A leucine on one helix of the target, the IIB subunit of a lactose/cellobiose-specific PTS system from Anaerococcus, lay at the heart of the site addressed by a 93-residue minibinder. All structures and binding effects were computational predictions, with no experimental measurement behind them.

Target sequence: MKILVLCANGIATSILMKEVIKKAFEELNYKGELEIDHGSIKDRSPIDEDVDLIFCAKNFEDNFEKEIESGIKVIGLQNILSTDEAKEKIIEHSLNK

Starting binder: GINFDNLKFALVDDAIDTPDEARKAAADQFGDGGKYLTVVAKNKETGGWVAFAVEVDEDEEDSEDAKELVEFVADVFEDHSDYFSDVSEEEFN

In silico complex, binder last:
């Protein structure tokens, strides 16, 4: 599974958000293949077609209409550093199977 | 596992001129007073400093989770040495 973590803030925030999501999968005992990268919403580079899902802050979910139409799942987090919220989203979307 | 959701923390992800100013900027997001555990790191792309702070209560039980959080943040910065250098943890009052 290939995940992209996108943040409007700087590099420290995006890396921490990525590591929080990685920690959430670990705490759920995810054993599958997992590739997680981080990036910036501000540097709107083309998103790779092999990306399965995007995690972002909740208020940026609407920025990805084209990605959603191409089949990429977009998941918004209200608290981007919340391990508990990330775990809830992972379970809600059945990502830990 | 570590539960961070009960902690009050802040990250200043700007290019601040010195580590002490970055540490203060992170602590200032909570207003006046308090005790904080902090992590600073130099952003190698900007040459400036970023800072993370977590508030600790005078009650020692909450400070163990706060210590785990700052160690996690420090480890993340140290593990990303392509982006960060000069990682340092300090107590701030």
């Amino acid at each position: 599974m290939k995940i992209l973590v996108l943040c409007a803030n700087g590099i420290a925030t995006s890396i921490l958000m990525k590591e929080v999501i990685k920690k959430a999968f670990e705490e759920l005992n995810y054993k599958g293949e997992l590739e997680i990268d981080h990036g910036s919403i501000k540097d709107r580079s083309p998103i790779d077609e092999d990306v399965d899902l995007i995690f972002c802050a909740k208020n940026f979910e609407d920025n990805f209409e084209k990605e959603i139409e191409s089949g990429i799942k977009v998941i918004g987090l209200q608290n981007i550093l919340s391990t508990d919220e990330a775990k809830e989203k992972i379970i809600e979307h059945s990502l830990n199977k | 596992g570590i539960n961070f959701d009960n902690l009050k923390f802040a990250l200043v992800d700007d290019a601040i001129d010195t580590p002490d100013e970055a540490r203060k900027a992170a602590a200032d997001q909570f207003g006046d007073g308090g005790k904080y555990l902090t992590v600073v790191a130099k952003n190698k792309e900007t040459g400036g400093w970023v800072a993370f702070a977590v508030e600790v209560d005078e009650d020692e039980e909450d400070s163990e989770d706060a210590k785990e959080l700052v160690e996690f943040v420090a480890d993340v910065f140290e593990d990303h040495s392509d982006y960060f250098s000069d990682v340092s943890e300090e107590e701030f009052n």

Initially, binder L11, V73, V76 and F77 surrounded that leucine, target L16, while binder D13 hydrogen-bonded to target G10, A12 and T13. Each mutant was compared with the parent sequence, the best design up to that point.

## Mutant 1

Applied to the starting sequence, F4->E + N6->D + H80->Y was predicted to favor binding. Binder loop residue F4 had made no steady contact, whereas E4 lay against target L81 and S82 and hydrogen-bonded to the S82 and T83 backbone. Y80 kept the histidine's contacts with target I15, K18 and E19, adding packing on K18 and a hydrogen bond to E19, plausibly through its longer reach. Position 6 remained unengaged, and binder Y83 lost its packing on target H38. No substitution could be credited alone, and all three were carried forward.

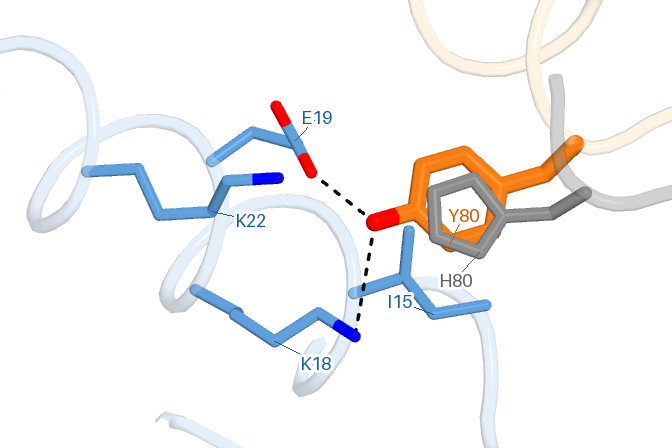
H80->Y beside target I15, K18, E19 and K22, with the old side chain gray, the new one orange and target residues blue. Each close-up shows one of several predicted models, with close polar atoms joined by dashes; a bond that most other predictions lack is treated as absent in the text.

## Mutant 2

E4->D gave a better predicted binder. The shorter acid gave up packing on target L81 and S82 and hydrogen-bonded to T83, despite the like charge of target D84 nearby. Binder I2 now rested on target V20 and formed backbone hydrogen bonds with T83, suggesting that aspartate let the N-terminal loop settle against the target. This became the parent sequence.

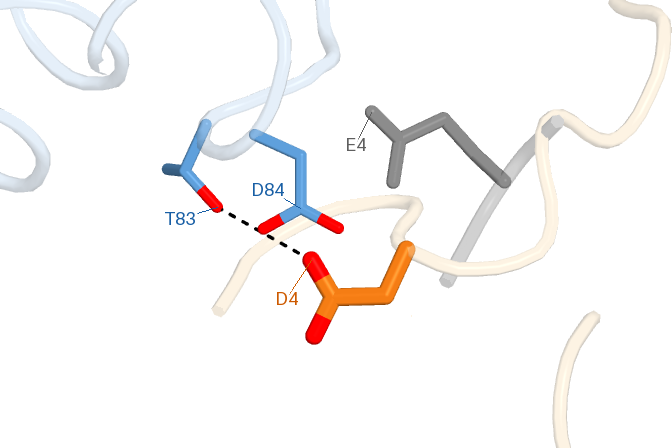
E4->D near target T83 and D84, with the old binder laid onto the new pose.

## Mutant 3

D4->E + F9->Y + D62->L rendered the modelled binder less sticky toward the target. E4 returned to target L81 and S82, and binder I2 lost its hold on V20 and T83, apparently undoing the previous gain. Binder Y9 traded packing on target I80 for a hydrogen bond to N79. Helix position 62 made no steady contact in either form.

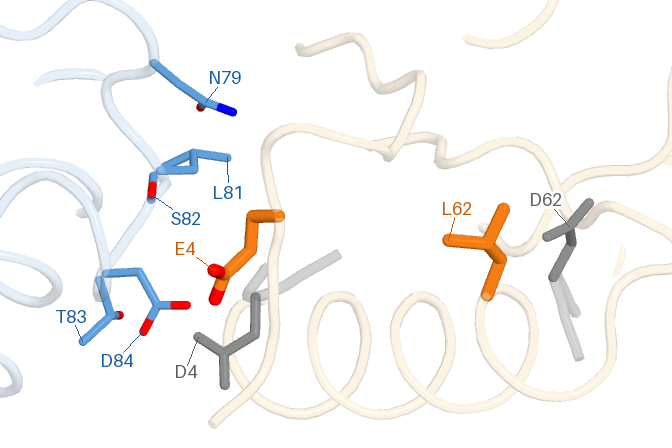
D4->E and D62->L, with target N79, L81, S82, T83 and D84.

## Mutant 4

In the D4->E + R23->M + D79->K variant, the predicted interaction was weakened. Binder K79, previously an unengaged aspartate on the second helix, formed a salt bridge with target E19 but approached the like-charged K22. Binder position 23 stayed out of contact. Glutamate at position 4 again coincided with release of binder I2, the likeliest cost.

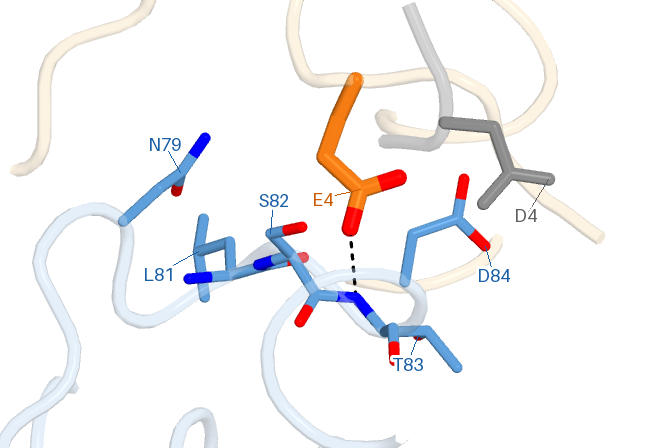
D4->E, with target N79, L81, S82, T83 and D84.

## Mutant 5

Applied to the parent sequence, D4->E + F9->Y + I16->L strongly disfavored binding in the prediction. Binder Y9 again reached target N79, and binder I2 again detached, although E4 made hydrogen bonds to N79 and T83. Binder loop position 16 had no steady contact before or after, so the contacts did not explain why the loss exceeded that of mutant 3.

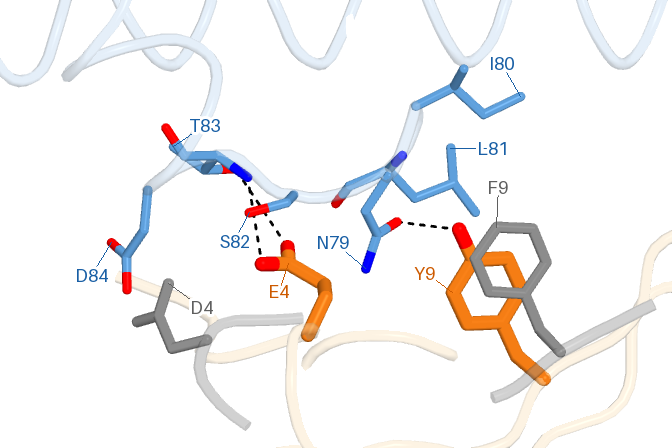
D4->E and F9->Y, with target N79, I80, L81, S82, T83 and D84.

## Mutant 6

I2->V + D4->Y + D6->N produced a much worse predicted binder. The smaller V2 retained none of the isoleucine's contacts with target V20 and T83. Y4 only grazed the target in place of the hydrogen bond to T83, and N6 lacked the bond that D6 made to target N79 in the parent sequence. The N-terminal loop appeared to have lost several supports at once.

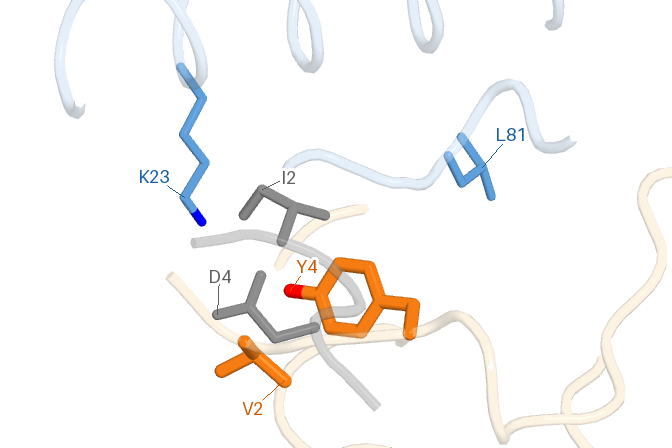
I2->V and D4->Y near target K23 and L81, with the old binder laid onto the new pose.

## Mutant 7

I2->L + D4->P + D13->I left the binder less sticky by prediction. L2 kept the backbone bonds to target T83 while shifting from V20 to K23, and P4 replaced a hydrogen bond with packing on L81 and S82. Binder I13 merely leaned on target N9, abandoning the aspartate's bonds to the backbone of I11, A12 and T13. Backbone amides at the start of a helix suit a carboxylate, so this loss probably contributed.

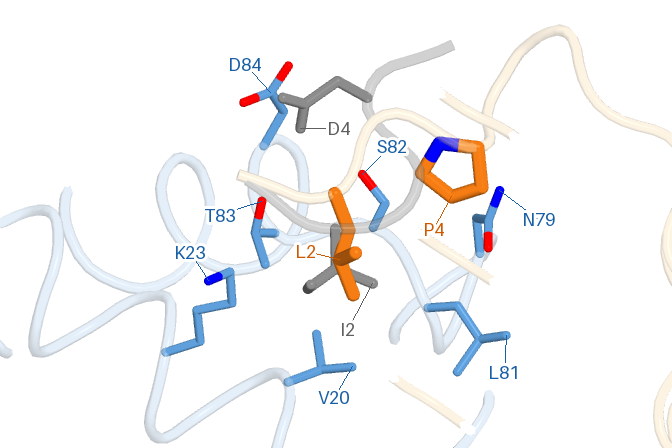
I2->L and D4->P, with target V20, K23, N79, L81, S82, T83 and D84.

## Mutant 8

In the V73->I variant, the computed interaction was weakened. Both side chains packed from the binder's second helix onto target L16, and binder D4 even gained a bond to the target D84 backbone. The contacts did not explain the result, though the extra methyl group may have crowded a snug position.

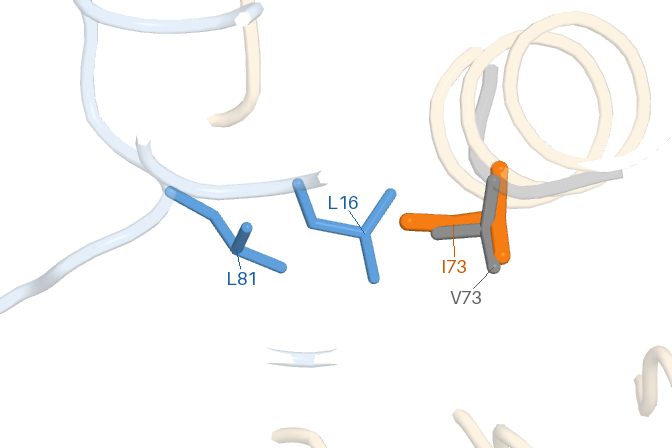
V73->I, with target L16 and L81.

## Mutant 9

D4->Y + D6->L + F72->R was predicted to disfavor binding strongly. Binder F72 had covered target E19 and V20, whereas R72 lost that packing and brought a positive charge near target K23, a likely repulsion. Y4 moved from target T83 to L81 and S82, L6 could not keep the hydrogen bond to N79, and binder I2 came away.

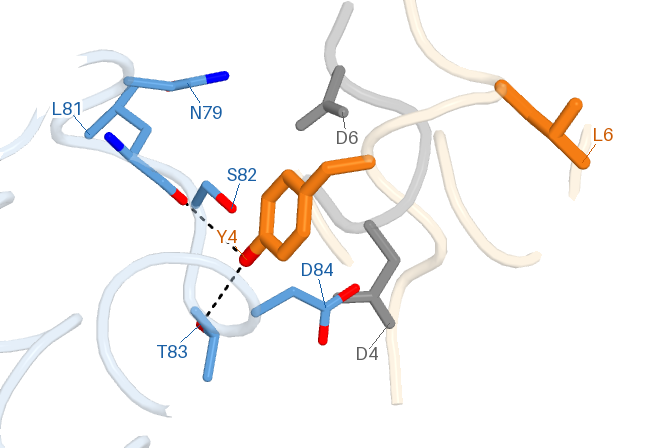
D4->Y and D6->L, with target N79, L81, S82, T83 and D84.

## Mutant 10

D6->S + F52->L + F72->M gave a worse binder in the model. Strand residue L52 scarcely reached target L81, where the phenylalanine had packed, and M72 only brushed target L16 and V20. S6 lost the bond to target N79, and binder I2 lost its packing. Both aliphatic replacements seemed to cover the target less fully than the rings had.

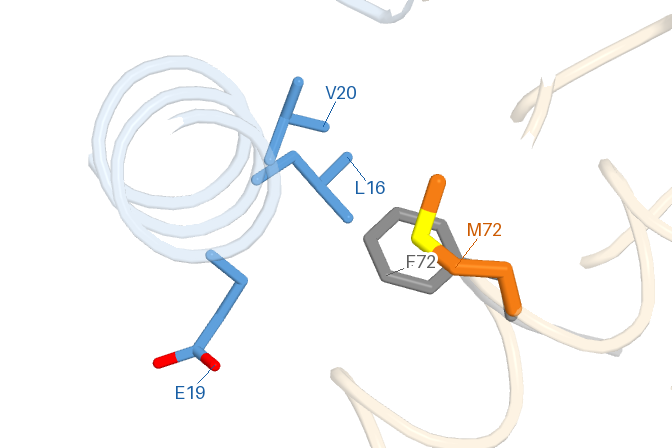
F72->M, with target L16, E19 and V20.

## Mutant 11

V76->T made the binder no more or less sticky in the prediction. Threonine, similar in shape to valine, kept the packing on target L16 but not on E19, while binder F72 gained contact with L16. A hydroxyl was apparently tolerated at this helix position, but the valine was retained.

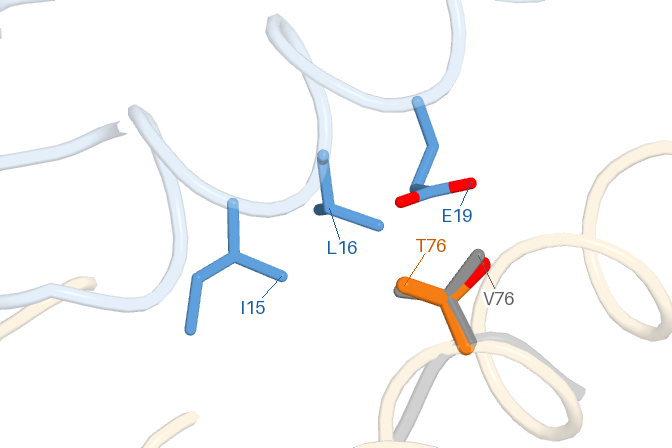
V76->T, with target I15, L16 and E19.

## Mutant 12

In the N3->L variant, the predicted interaction was greatly weakened. Binder N3 had packed on target L81, whereas leucine made only glancing contacts there and nearby. Binder I2 lost target V20 and its backbone pairing with T83, and D4 lost its hydrogen bond to T83. Asparagine may therefore have supported the loop shape that positioned both neighbors.

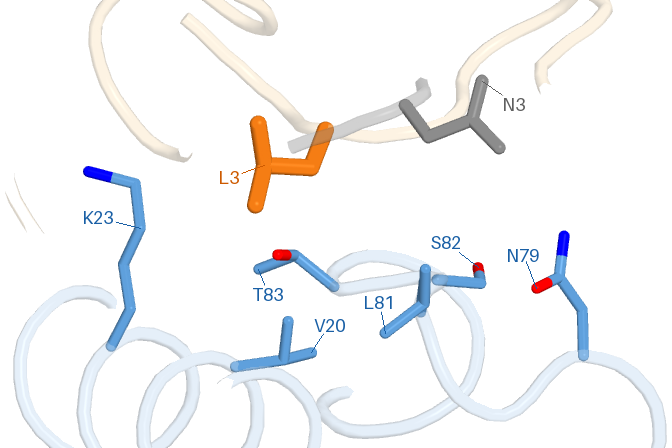
N3->L, with target V20, K23, N79, L81, S82 and T83.

## Mutant 13

Applied to the parent sequence, I2->L + D13->E + F77->E strongly disfavored computed binding. The complex could not be placed reliably, so new contacts were unknown. Binder F77 had packed on target A12 and L16, a nonpolar patch poorly suited to a charge, and a longer acid at binder position 13 may have fitted the backbone amides badly. Neither explanation was tested alone.

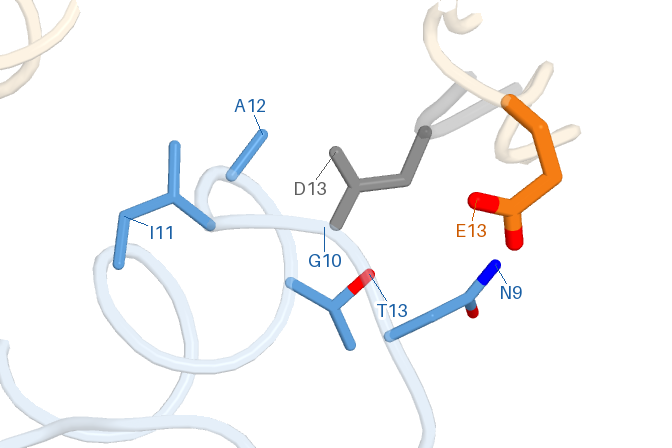
D13->E near target N9, G10, I11, A12 and T13, with the variant laid onto the earlier design's pose.

## Mutant 14

E64->A brought essentially no change in predicted binding. This position on the binder's second helix made no steady target contact as either residue, consistent with its charge being dispensable. The substitution was not carried forward.

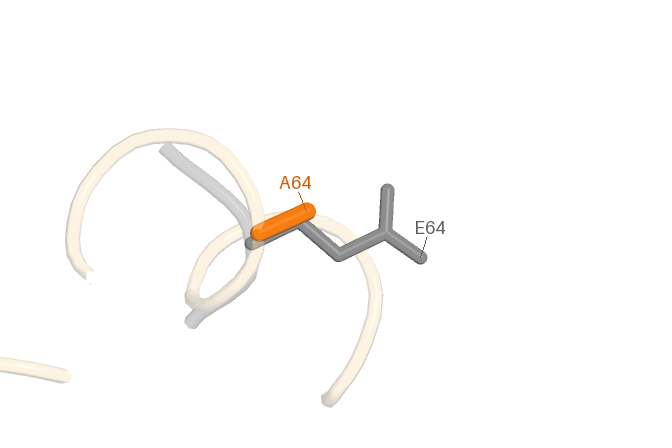
E64->A, with no target residue close enough to be drawn.

## Mutant 15

D6->L + F9->L + V76->R rendered the modelled binder far less sticky. The binder adopted a different pose, in which L6 lacked the bond to target N79 and L9 only skimmed A12 instead of packing on I80 and L81. R76 touched target E19 but no longer L16. Losing nonpolar contact at both places may have driven the shift.

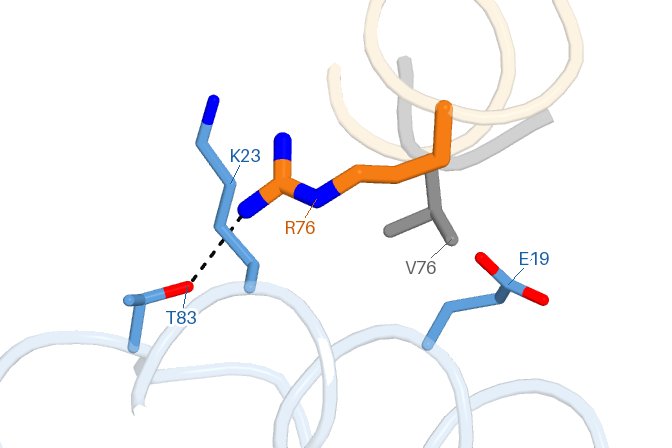
V76->R near target E19, K23 and T83, with the old binder laid onto the new pose.

## Mutant 16

In the F72->M variant, the predicted interaction was weakened. As in mutant 10, methionine made only slight contact with target L16 and V20, in place of the ring's packing on E19 and V20. Binder I2 and N3 also lost packing. With this substitution isolated, the ring appeared to support both its own patch and the N-terminal loop.

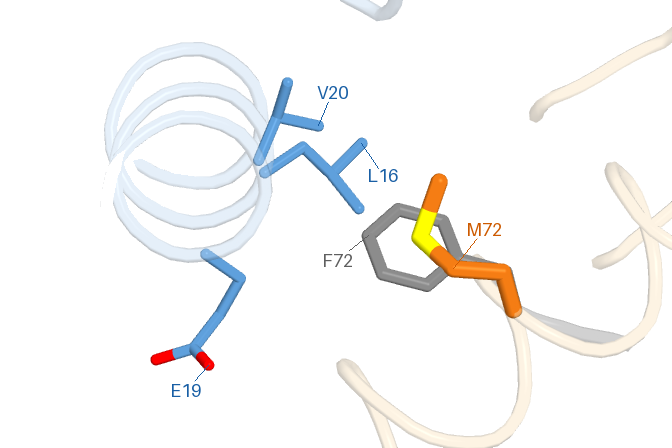
F72->M, with target L16, E19 and V20.

## The final design and the target's preferences

The best design was mutant 2, carrying F4->D + N6->D + H80->Y relative to the start. It was predicted to bind far better than the starting sequence, with a confidently modelled interface.

Final binder: GINDDDLKFALVDDAIDTPDEARKAAADQFGDGGKYLTVVAKNKETGGWVAFAVEVDEDEEDSEDAKELVEFVADVFEDYSDYFSDVSEEEFN

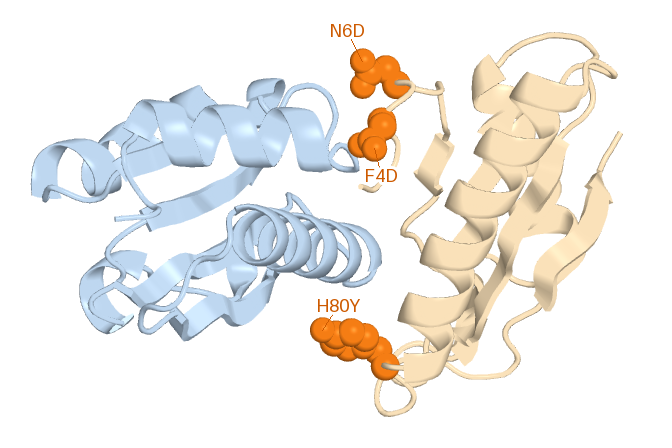
The whole final complex, with the target pale blue, the binder pale orange and side chains that differ from the start as orange spheres.

The predictions favored a nonpolar face against target A12, I15, L16 and V20, supplied by binder L11, F72, V73, V76, F77, Y80 and F84. Single substitutions supported phenylalanine over methionine at 72, valine over isoleucine at 73, and either valine or threonine at 76. Binder Y80 and Y83 added hydrogen bonds to target K18, E19 and H38, and D13 bound the backbone around target A12, though none was tested alone.

Around target N79 to T83, the predictions favored a precisely shaped loop, with binder I2 pairing with T83, asparagine at 3 and the short aspartate at 4. Binder D6 bonded to target N79, and F9 and F52 covered L81, on less direct evidence. The models argued against leucine at 3 and glutamate at 4 and, from combined mutants only, against replacing binder D13, shrinking the phenylalanines or placing charges at 72, 76 and 77.